An arginine on one of the target's helices, flanked in the starting model by two glutamates and a lysine of the binder, was the most distinctive residue of this site. The target was the mercuric resistance operon regulatory protein from Gammaproteobacteria, and the binder was a 94-residue minibinder. Every structure and binding outcome described here came from computational prediction, and none was measured.

Target sequence: MHYTISEAGRRAGCPAVTIRYYERIGLLPQPARGTNGYRYYTGADVERLAFVVRARELGFGLSDIGELLALAAHHDQPCQAVDEKIAGQLAAVRERIEQLTALQARLERLQAACNGRHPIDQCGILAALSPEATTAGQ

Starting binder sequence: GDDRIREKIEDFRKFVDFLLEEVEENPDDPKQIRAAQQALMEEAKEIKAQFGGSEKAKRMLRALAKSPRFQELVKKLTPDDDDEFAEFFKDFLQ

That arginine, target R56, formed salt bridges with E43 and E46 on the binder's second helix, whose A39 rested against target P15. On the binder's first helix, F15, F18 and L19 together covered target V17, R20, Y21 and R24, while E21 and E22 paired with target R24 and R20, respectively. Each trial applied one or more swaps to the incumbent, the best binder design so far.

Trial 1 made D11→E + F15→M + L61→I. Binder D11 had touched target L62 and F15 had lain against target Y21, while L61 had no consistent partner. The variant was expected to be a weaker binder and was dropped. It could not be placed reliably on the target; losing the aromatic pairing at position 15 was one possible cause.

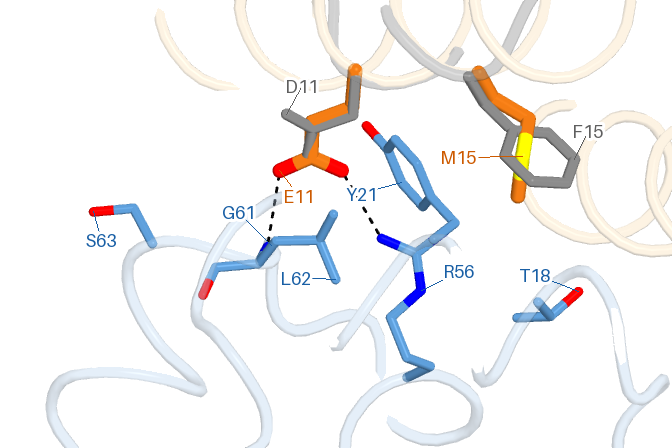
D11→E + F15→M near target T18, Y21, R56 and L62, with old side chains gray, new ones orange and target residues blue. Each close-up shows one of several predicted models, with close polar atoms joined by dashes; the text counts only contacts that most of the models share.

Trial 2 combined R4→Y + F18→L + E43→D. Binder R4 had hydrogen-bonded to target Q89, F18 had spanned target V17, R20, Y21 and R24, and E43 had paired with target R56. These swaps were predicted to diminish binding greatly, so the starting design stayed. No dependable pose emerged. Leucine may have covered too little of the phenylalanine's broad patch, although its effect was not isolated.

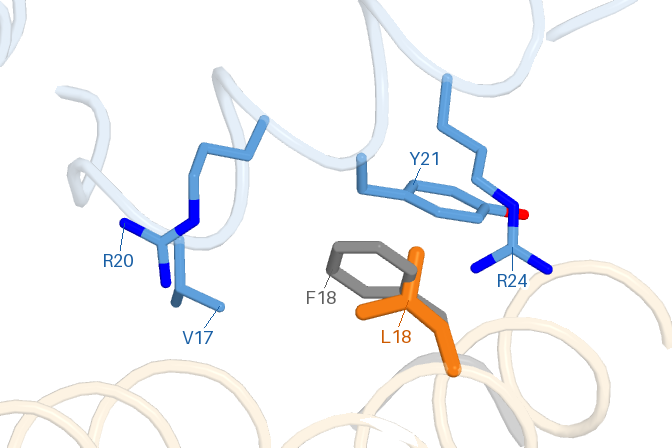
F18→L overlaid on the earlier design's pose, with target V17, R20, Y21 and R24.

In trial 3, E7→A + E21→N + A39→D altered residues that had, respectively, grazed target S63, formed a salt bridge with target R24 and rested on target P15. A far weaker binder was expected, and the swaps were discarded. The binding geometry was uncertain, but removing an ion pair or pressing a carboxylate against proline could each have been costly.

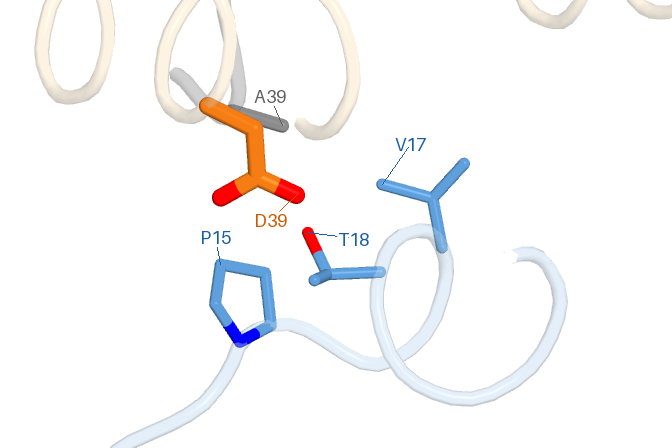
A39→D overlaid on the earlier design's pose, with target P15, V17 and T18.

Trial 4 introduced D11→W + G53→D, at the binder's contact with target L62 and at a loop glycine that skimmed target R96. The pair was predicted to diminish binding sharply and was rejected. With no trustworthy pose, crowding by tryptophan and lost loop flexibility both remained conjectures.

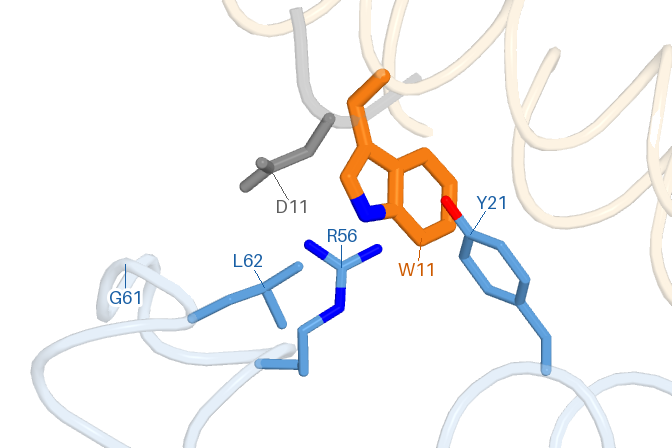
D11→W beside target Y21, R56, G61 and L62.

Trial 5 tested A35→D alone, at a second-helix alanine that only just reached target V17. This swap was predicted to boost binding, and the variant became the incumbent. Binder D35 lightly touched target P15, A16 and V17, while binder Q38 and E42 gained contact with P15. These target residues lay at the start of a helix, where exposed backbone amides generally welcome a negative charge, which may explain the gain from such light contact.

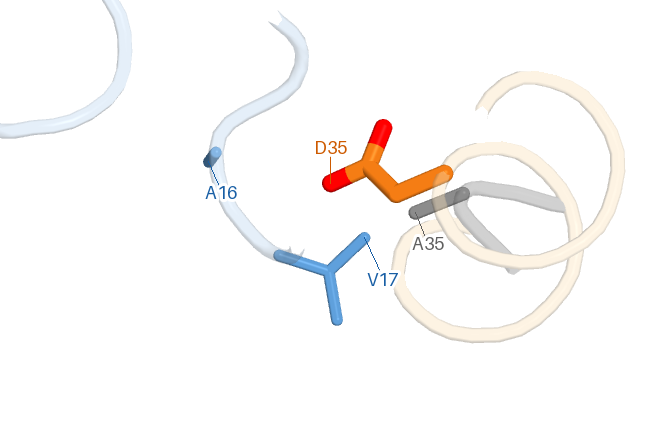
A35→D beside target A16 and V17.

Trial 6 made K8→R + D11→E + Q32→L. Binder K8 had sat near the similarly charged target R56, D11 had touched target L62, and Q32 had brushed target R20. The variant was expected to be a stronger binder, and all three swaps were carried forward. E11 kept the L62 contact, hydrogen-bonded to that residue's backbone and formed a salt bridge with target R56, which binder E46 relinquished. L32 settled against target V17, while R8 stayed near R56. Glutamate's longer reach and the added nonpolar contact were both plausible contributors. D11→E had also appeared in trial 1, so its accompanying swaps or background evidently mattered.

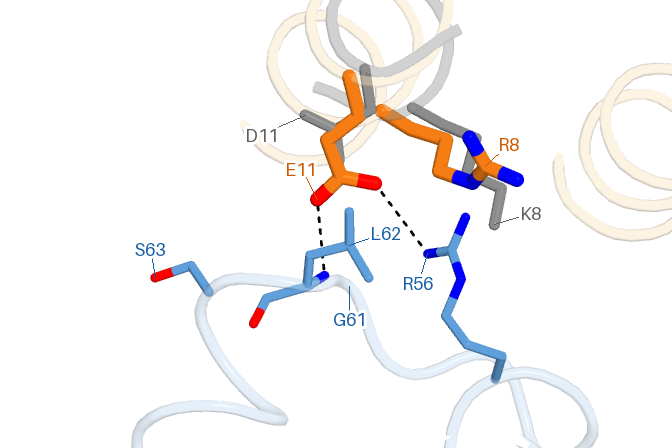
D11→E + K8→R with target R56, G61, L62 and S63.

Trial 7 applied G1→S to the binder's first residue, which had no lasting contact with the target. Predicted binding was essentially unchanged, and the incumbent stood. The serine merely grazed target E95, probably too lightly to matter.

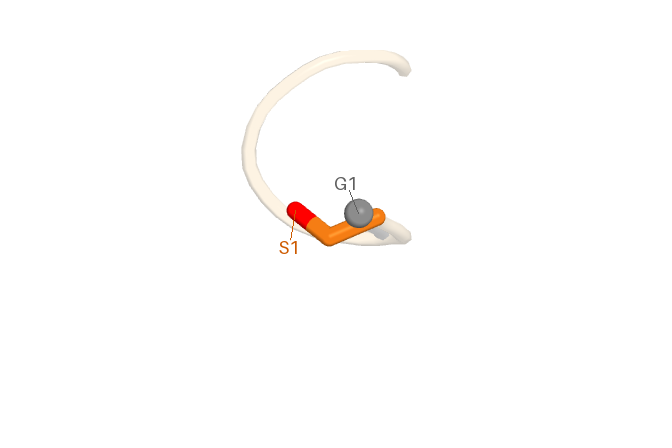
G1→S, with the old binder overlaid on the new pose and no target residue close enough to draw.

In trial 8, A44→I enlarged a second-helix residue that lacked a regular target partner. The variant was expected to bind about as well and was not adopted. Isoleucine found no partner either, suggesting that its extra bulk lay outside the interface.

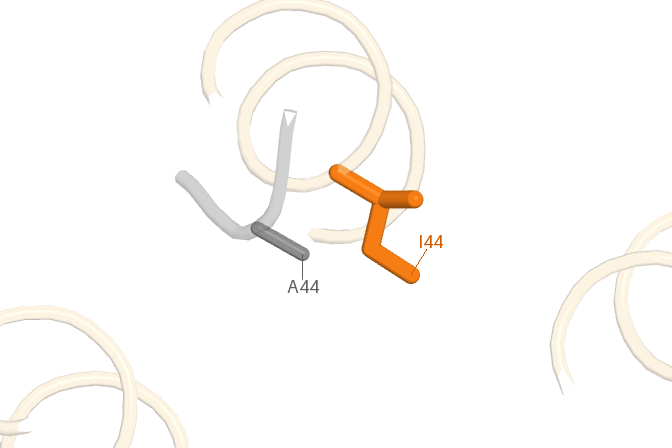
A44→I, with no target residue close enough to draw.

Trial 9 placed A39→W where the binder's alanine had rested on target P15. The swap was predicted to diminish binding, so alanine was retained. Tryptophan reached target V17, T18 and Y21, and binder E46 regained its salt bridge, but binder R4 lost its hydrogen bond to target Q89 and binder L19 left target V17. The large ring apparently made its contacts at the expense of the first helix's fit.

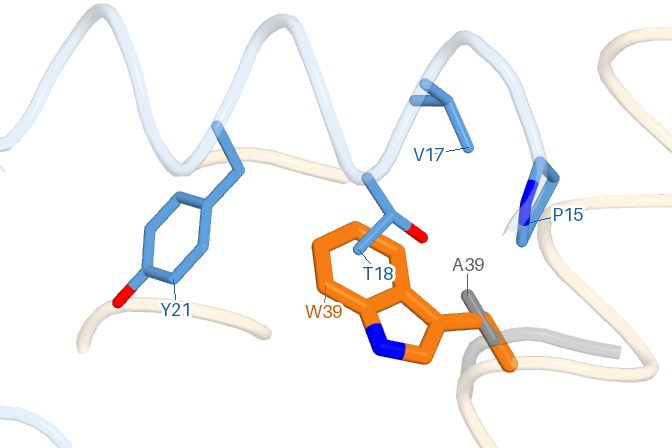
A39→W among target P15, V17, T18 and Y21.

Trial 10 paired E42→I + E46→L. In the incumbent, binder E42 no longer held a consistent contact, and E46 only brushed target R56. Together the swaps were predicted to boost binding, giving a new incumbent. I42 lay against target P15, and L46 against target R56 and E57; binder F15 also gained contact with target T18, and Q50 with target G59. Nonpolar side chains probably suited the proline ring and the aliphatic stems of the charged residues better than two underused glutamates had, though neither swap was tested alone.

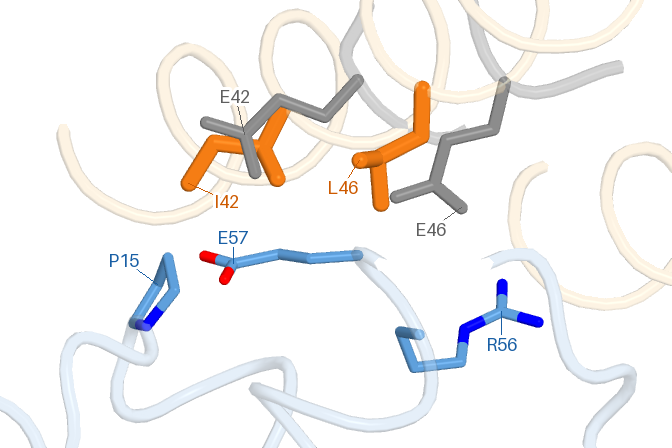
E42→I + E46→L with target P15, R56 and E57.

Trial 11 made E11→M + K14→R. Binder E11 had paired with target R56, touched G61 and L62 and hydrogen-bonded to the L62 backbone, whereas K14 scarcely reached target Y21. The result was expected to be a weaker binder and was set aside. M11 kept only the contact with L62, and R14 remained marginal, so the loss of the carboxylate's polar interactions was the likelier cause.

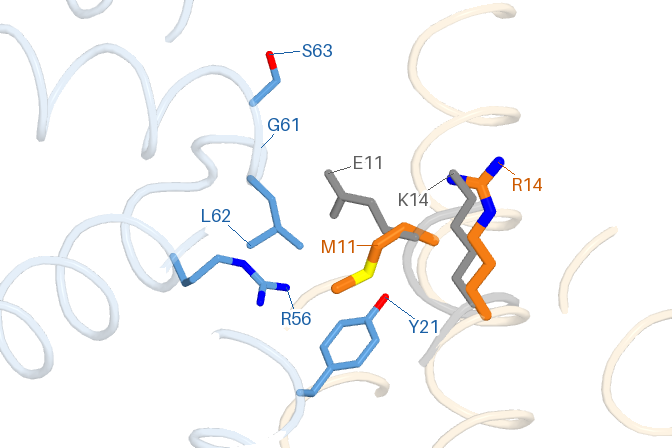
E11→M + K14→R with target Y21, R56, G61 and L62.

In trial 12, Q50→Y replaced a binder glutamine that lay against target G59 and hydrogen-bonded to its backbone. Binding was predicted to diminish greatly, and the incumbent held. The variant had no reliable placement; a bulky, rigid tyrosine may have fitted poorly so close to the target's loop.

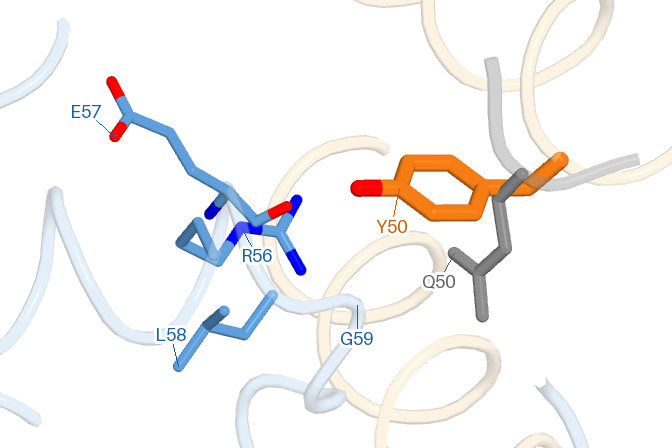
Q50→Y overlaid on the earlier design's pose, with target R56, E57, L58 and G59.

Trial 13 combined E11→L + A39→L + G53→W. The old residues had, respectively, engaged target R56, G61 and L62, rested on target P15 and skimmed target R96. This variant was expected to be a much weaker binder and was discarded. Its pose was unresolved, but it repeated two earlier suspects, removing the carboxylate at position 11 and enlarging position 39.

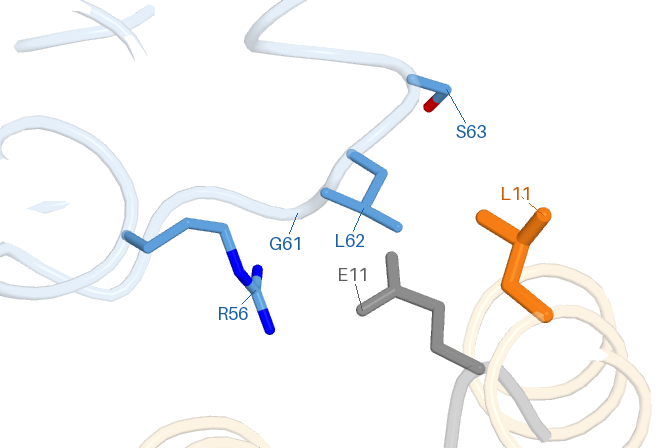
E11→L beside target R56, G61, L62 and S63.

Trial 14 introduced F15→W + K31→T + Q50→H. Binder F15 had covered target T18 and Y21, while K31 and Q50 had hydrogen-bonded to target S6 and the G59 backbone. The set was predicted to diminish binding and was not kept. W15 retained both partners, but T31 lost S6. H50 stayed against G59 while its hydrogen bond moved to the target E57 backbone, and binder R8 gained a backbone hydrogen bond to G59 and contact with G61. These mixed changes did not single out a cause.

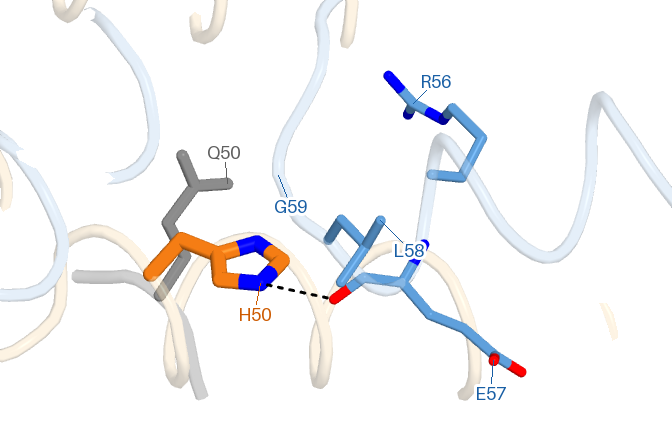
Q50→H beside target R56, E57, L58 and G59.

Trial 15 tested D35→T, at a binder aspartate that by then lay against target V17. A far weaker binder was expected, and aspartate stayed. No convincing pose was found. Threonine lacks the charge and, being β-branched, is less suited to helices; either could have mattered, and charge would also fit the earlier advantage over alanine.

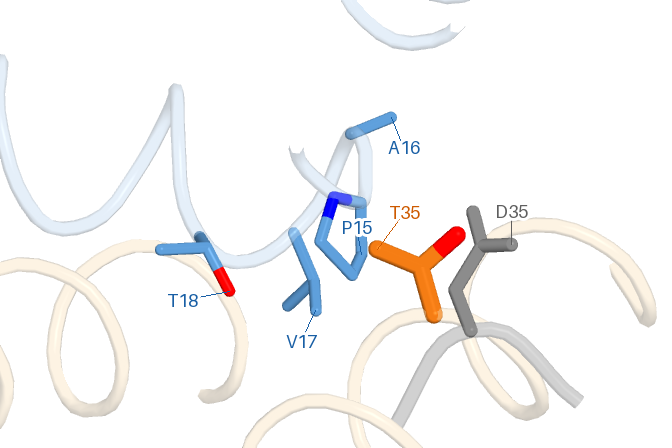
D35→T overlaid on the earlier design's pose, with target P15, A16, V17 and T18.

In trial 16, E43→G + Q50→E changed a salt-bridge partner of target R56 and the glutamine bonded to the target G59 backbone. The pair was predicted to leave binding about the same, so the incumbent remained. G43 made no steady contact, and E50 stayed against G59 without the hydrogen bond, while binder R8 gained one to that backbone. The lost interactions thus seemed dispensable or compensated, perhaps partly because binder E11 still paired with R56.

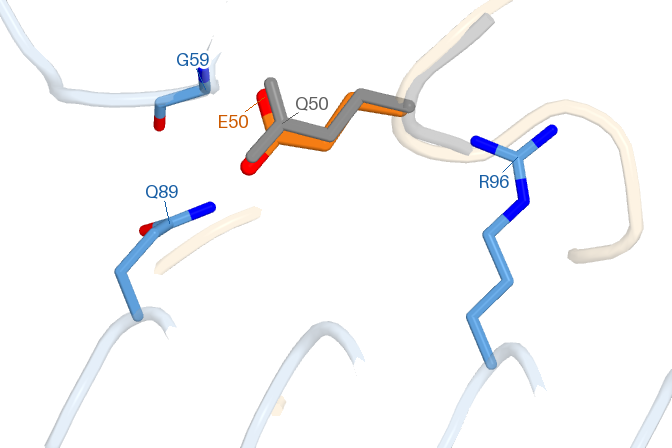
Q50→E with target G59, Q89 and R96.

Trial 17 made K31→R at the binder lysine that hydrogen-bonded to target S6. The variant was expected to be a comparable binder and was not carried forward. Arginine held no regular contact, suggesting that this hydrogen bond contributed little and was unlikely to explain trial 14 by itself.

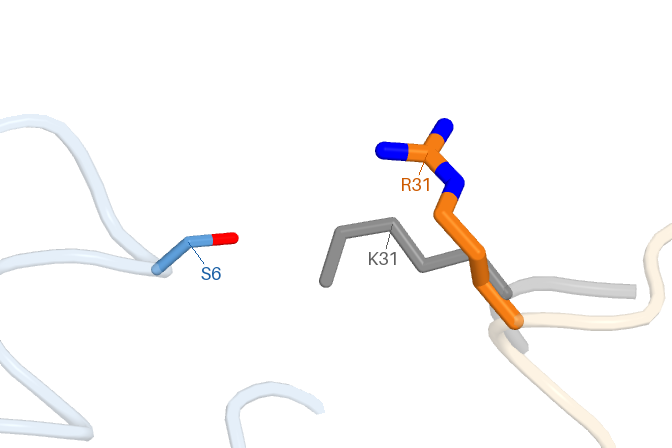
K31→R beside target S6.

Trial 18 combined R4→E + F18→L + E43→M. Binder R4 had by then only grazed target G59, Q89 and A92; F18 still spanned target V17, R20, Y21 and R24, and E43 paired with target R56. The swaps were predicted to diminish binding severely and were rejected. No pose could be trusted. F18→L, shared with trial 2, was a reasonable suspect, although both trials also altered positions 4 and 43.

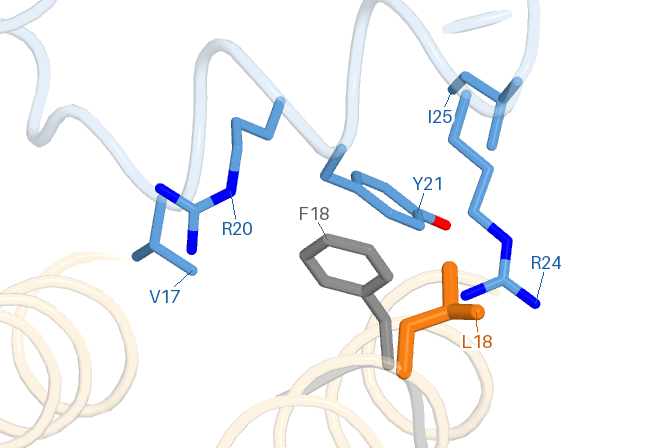
F18→L overlaid on the earlier design's pose, with target V17, R20, Y21, R24 and I25.

Trial 19 made E7→Y + F18→K + E21→P, at the binder's faint contact with target S63, its broad aromatic contact and its salt bridge to target R24. The variant was expected to be a far weaker binder, leaving the incumbent in place. Its position on the target was uncertain. Lysine could have been repelled by target R20 and R24, and proline could have distorted the binder's first helix.

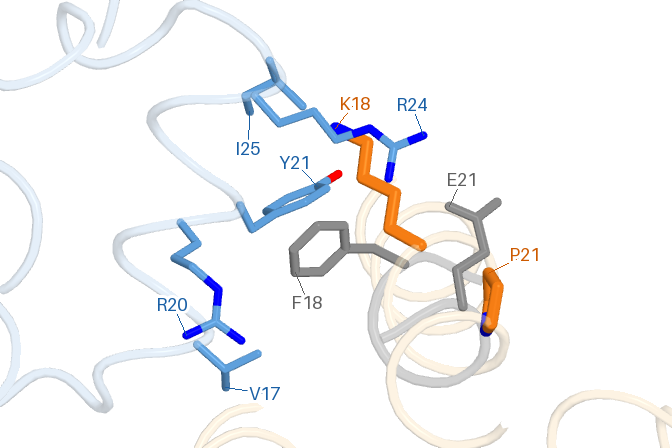
F18→K + E21→P overlaid on the earlier design's pose, with target V17, R20, Y21 and R24.

The best design overall was the incumbent from trial 10, carrying K8→R + D11→E + Q32→L + A35→D + E42→I + E46→L. Its interface was modelled with confidence, and it was expected to be a far stronger binder than the starting design.

Final binder sequence: GDDRIRERIEEFRKFVDFLLEEVEENPDDPKLIRDAQQALMIEAKLIKAQFGGSEKAKRMLRALAKSPRFQELVKKLTPDDDDEFAEFFKDFLQ

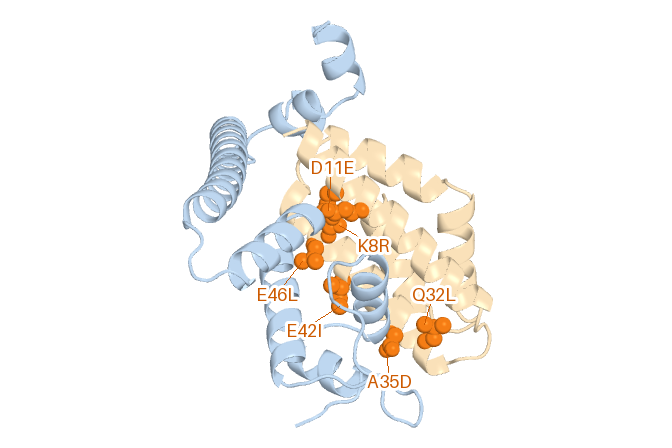
The final complex, with the target pale blue, the binder pale orange and side chains that differ from the start shown as orange spheres.

The predictions favored two binder helices joining the target's P15–R24 patch to its R56–L62 region. On the first helix, they favored glutamate at 11 to reach both target R56 and the L62 backbone, and phenylalanines at 15 and 18 around target Y21, although this evidence came from combined swaps. Glutamates at 21 and 22 supplied partners for target R24 and R20. On the second helix, single swaps supported aspartate at 35, a small alanine at 39 and glutamine over tyrosine at 50. Combined swaps supported aliphatic residues at 32, 42 and 46, facing target V17, P15 and the R56–E57 pair, respectively. The polar contacts of binder K31 and E43 appeared less important. The changes to avoid, by these predictions, were bulky rings at 39 or 50, threonine at 35, and combinations that removed the carboxylate at 11 or the aromatic ring at 18.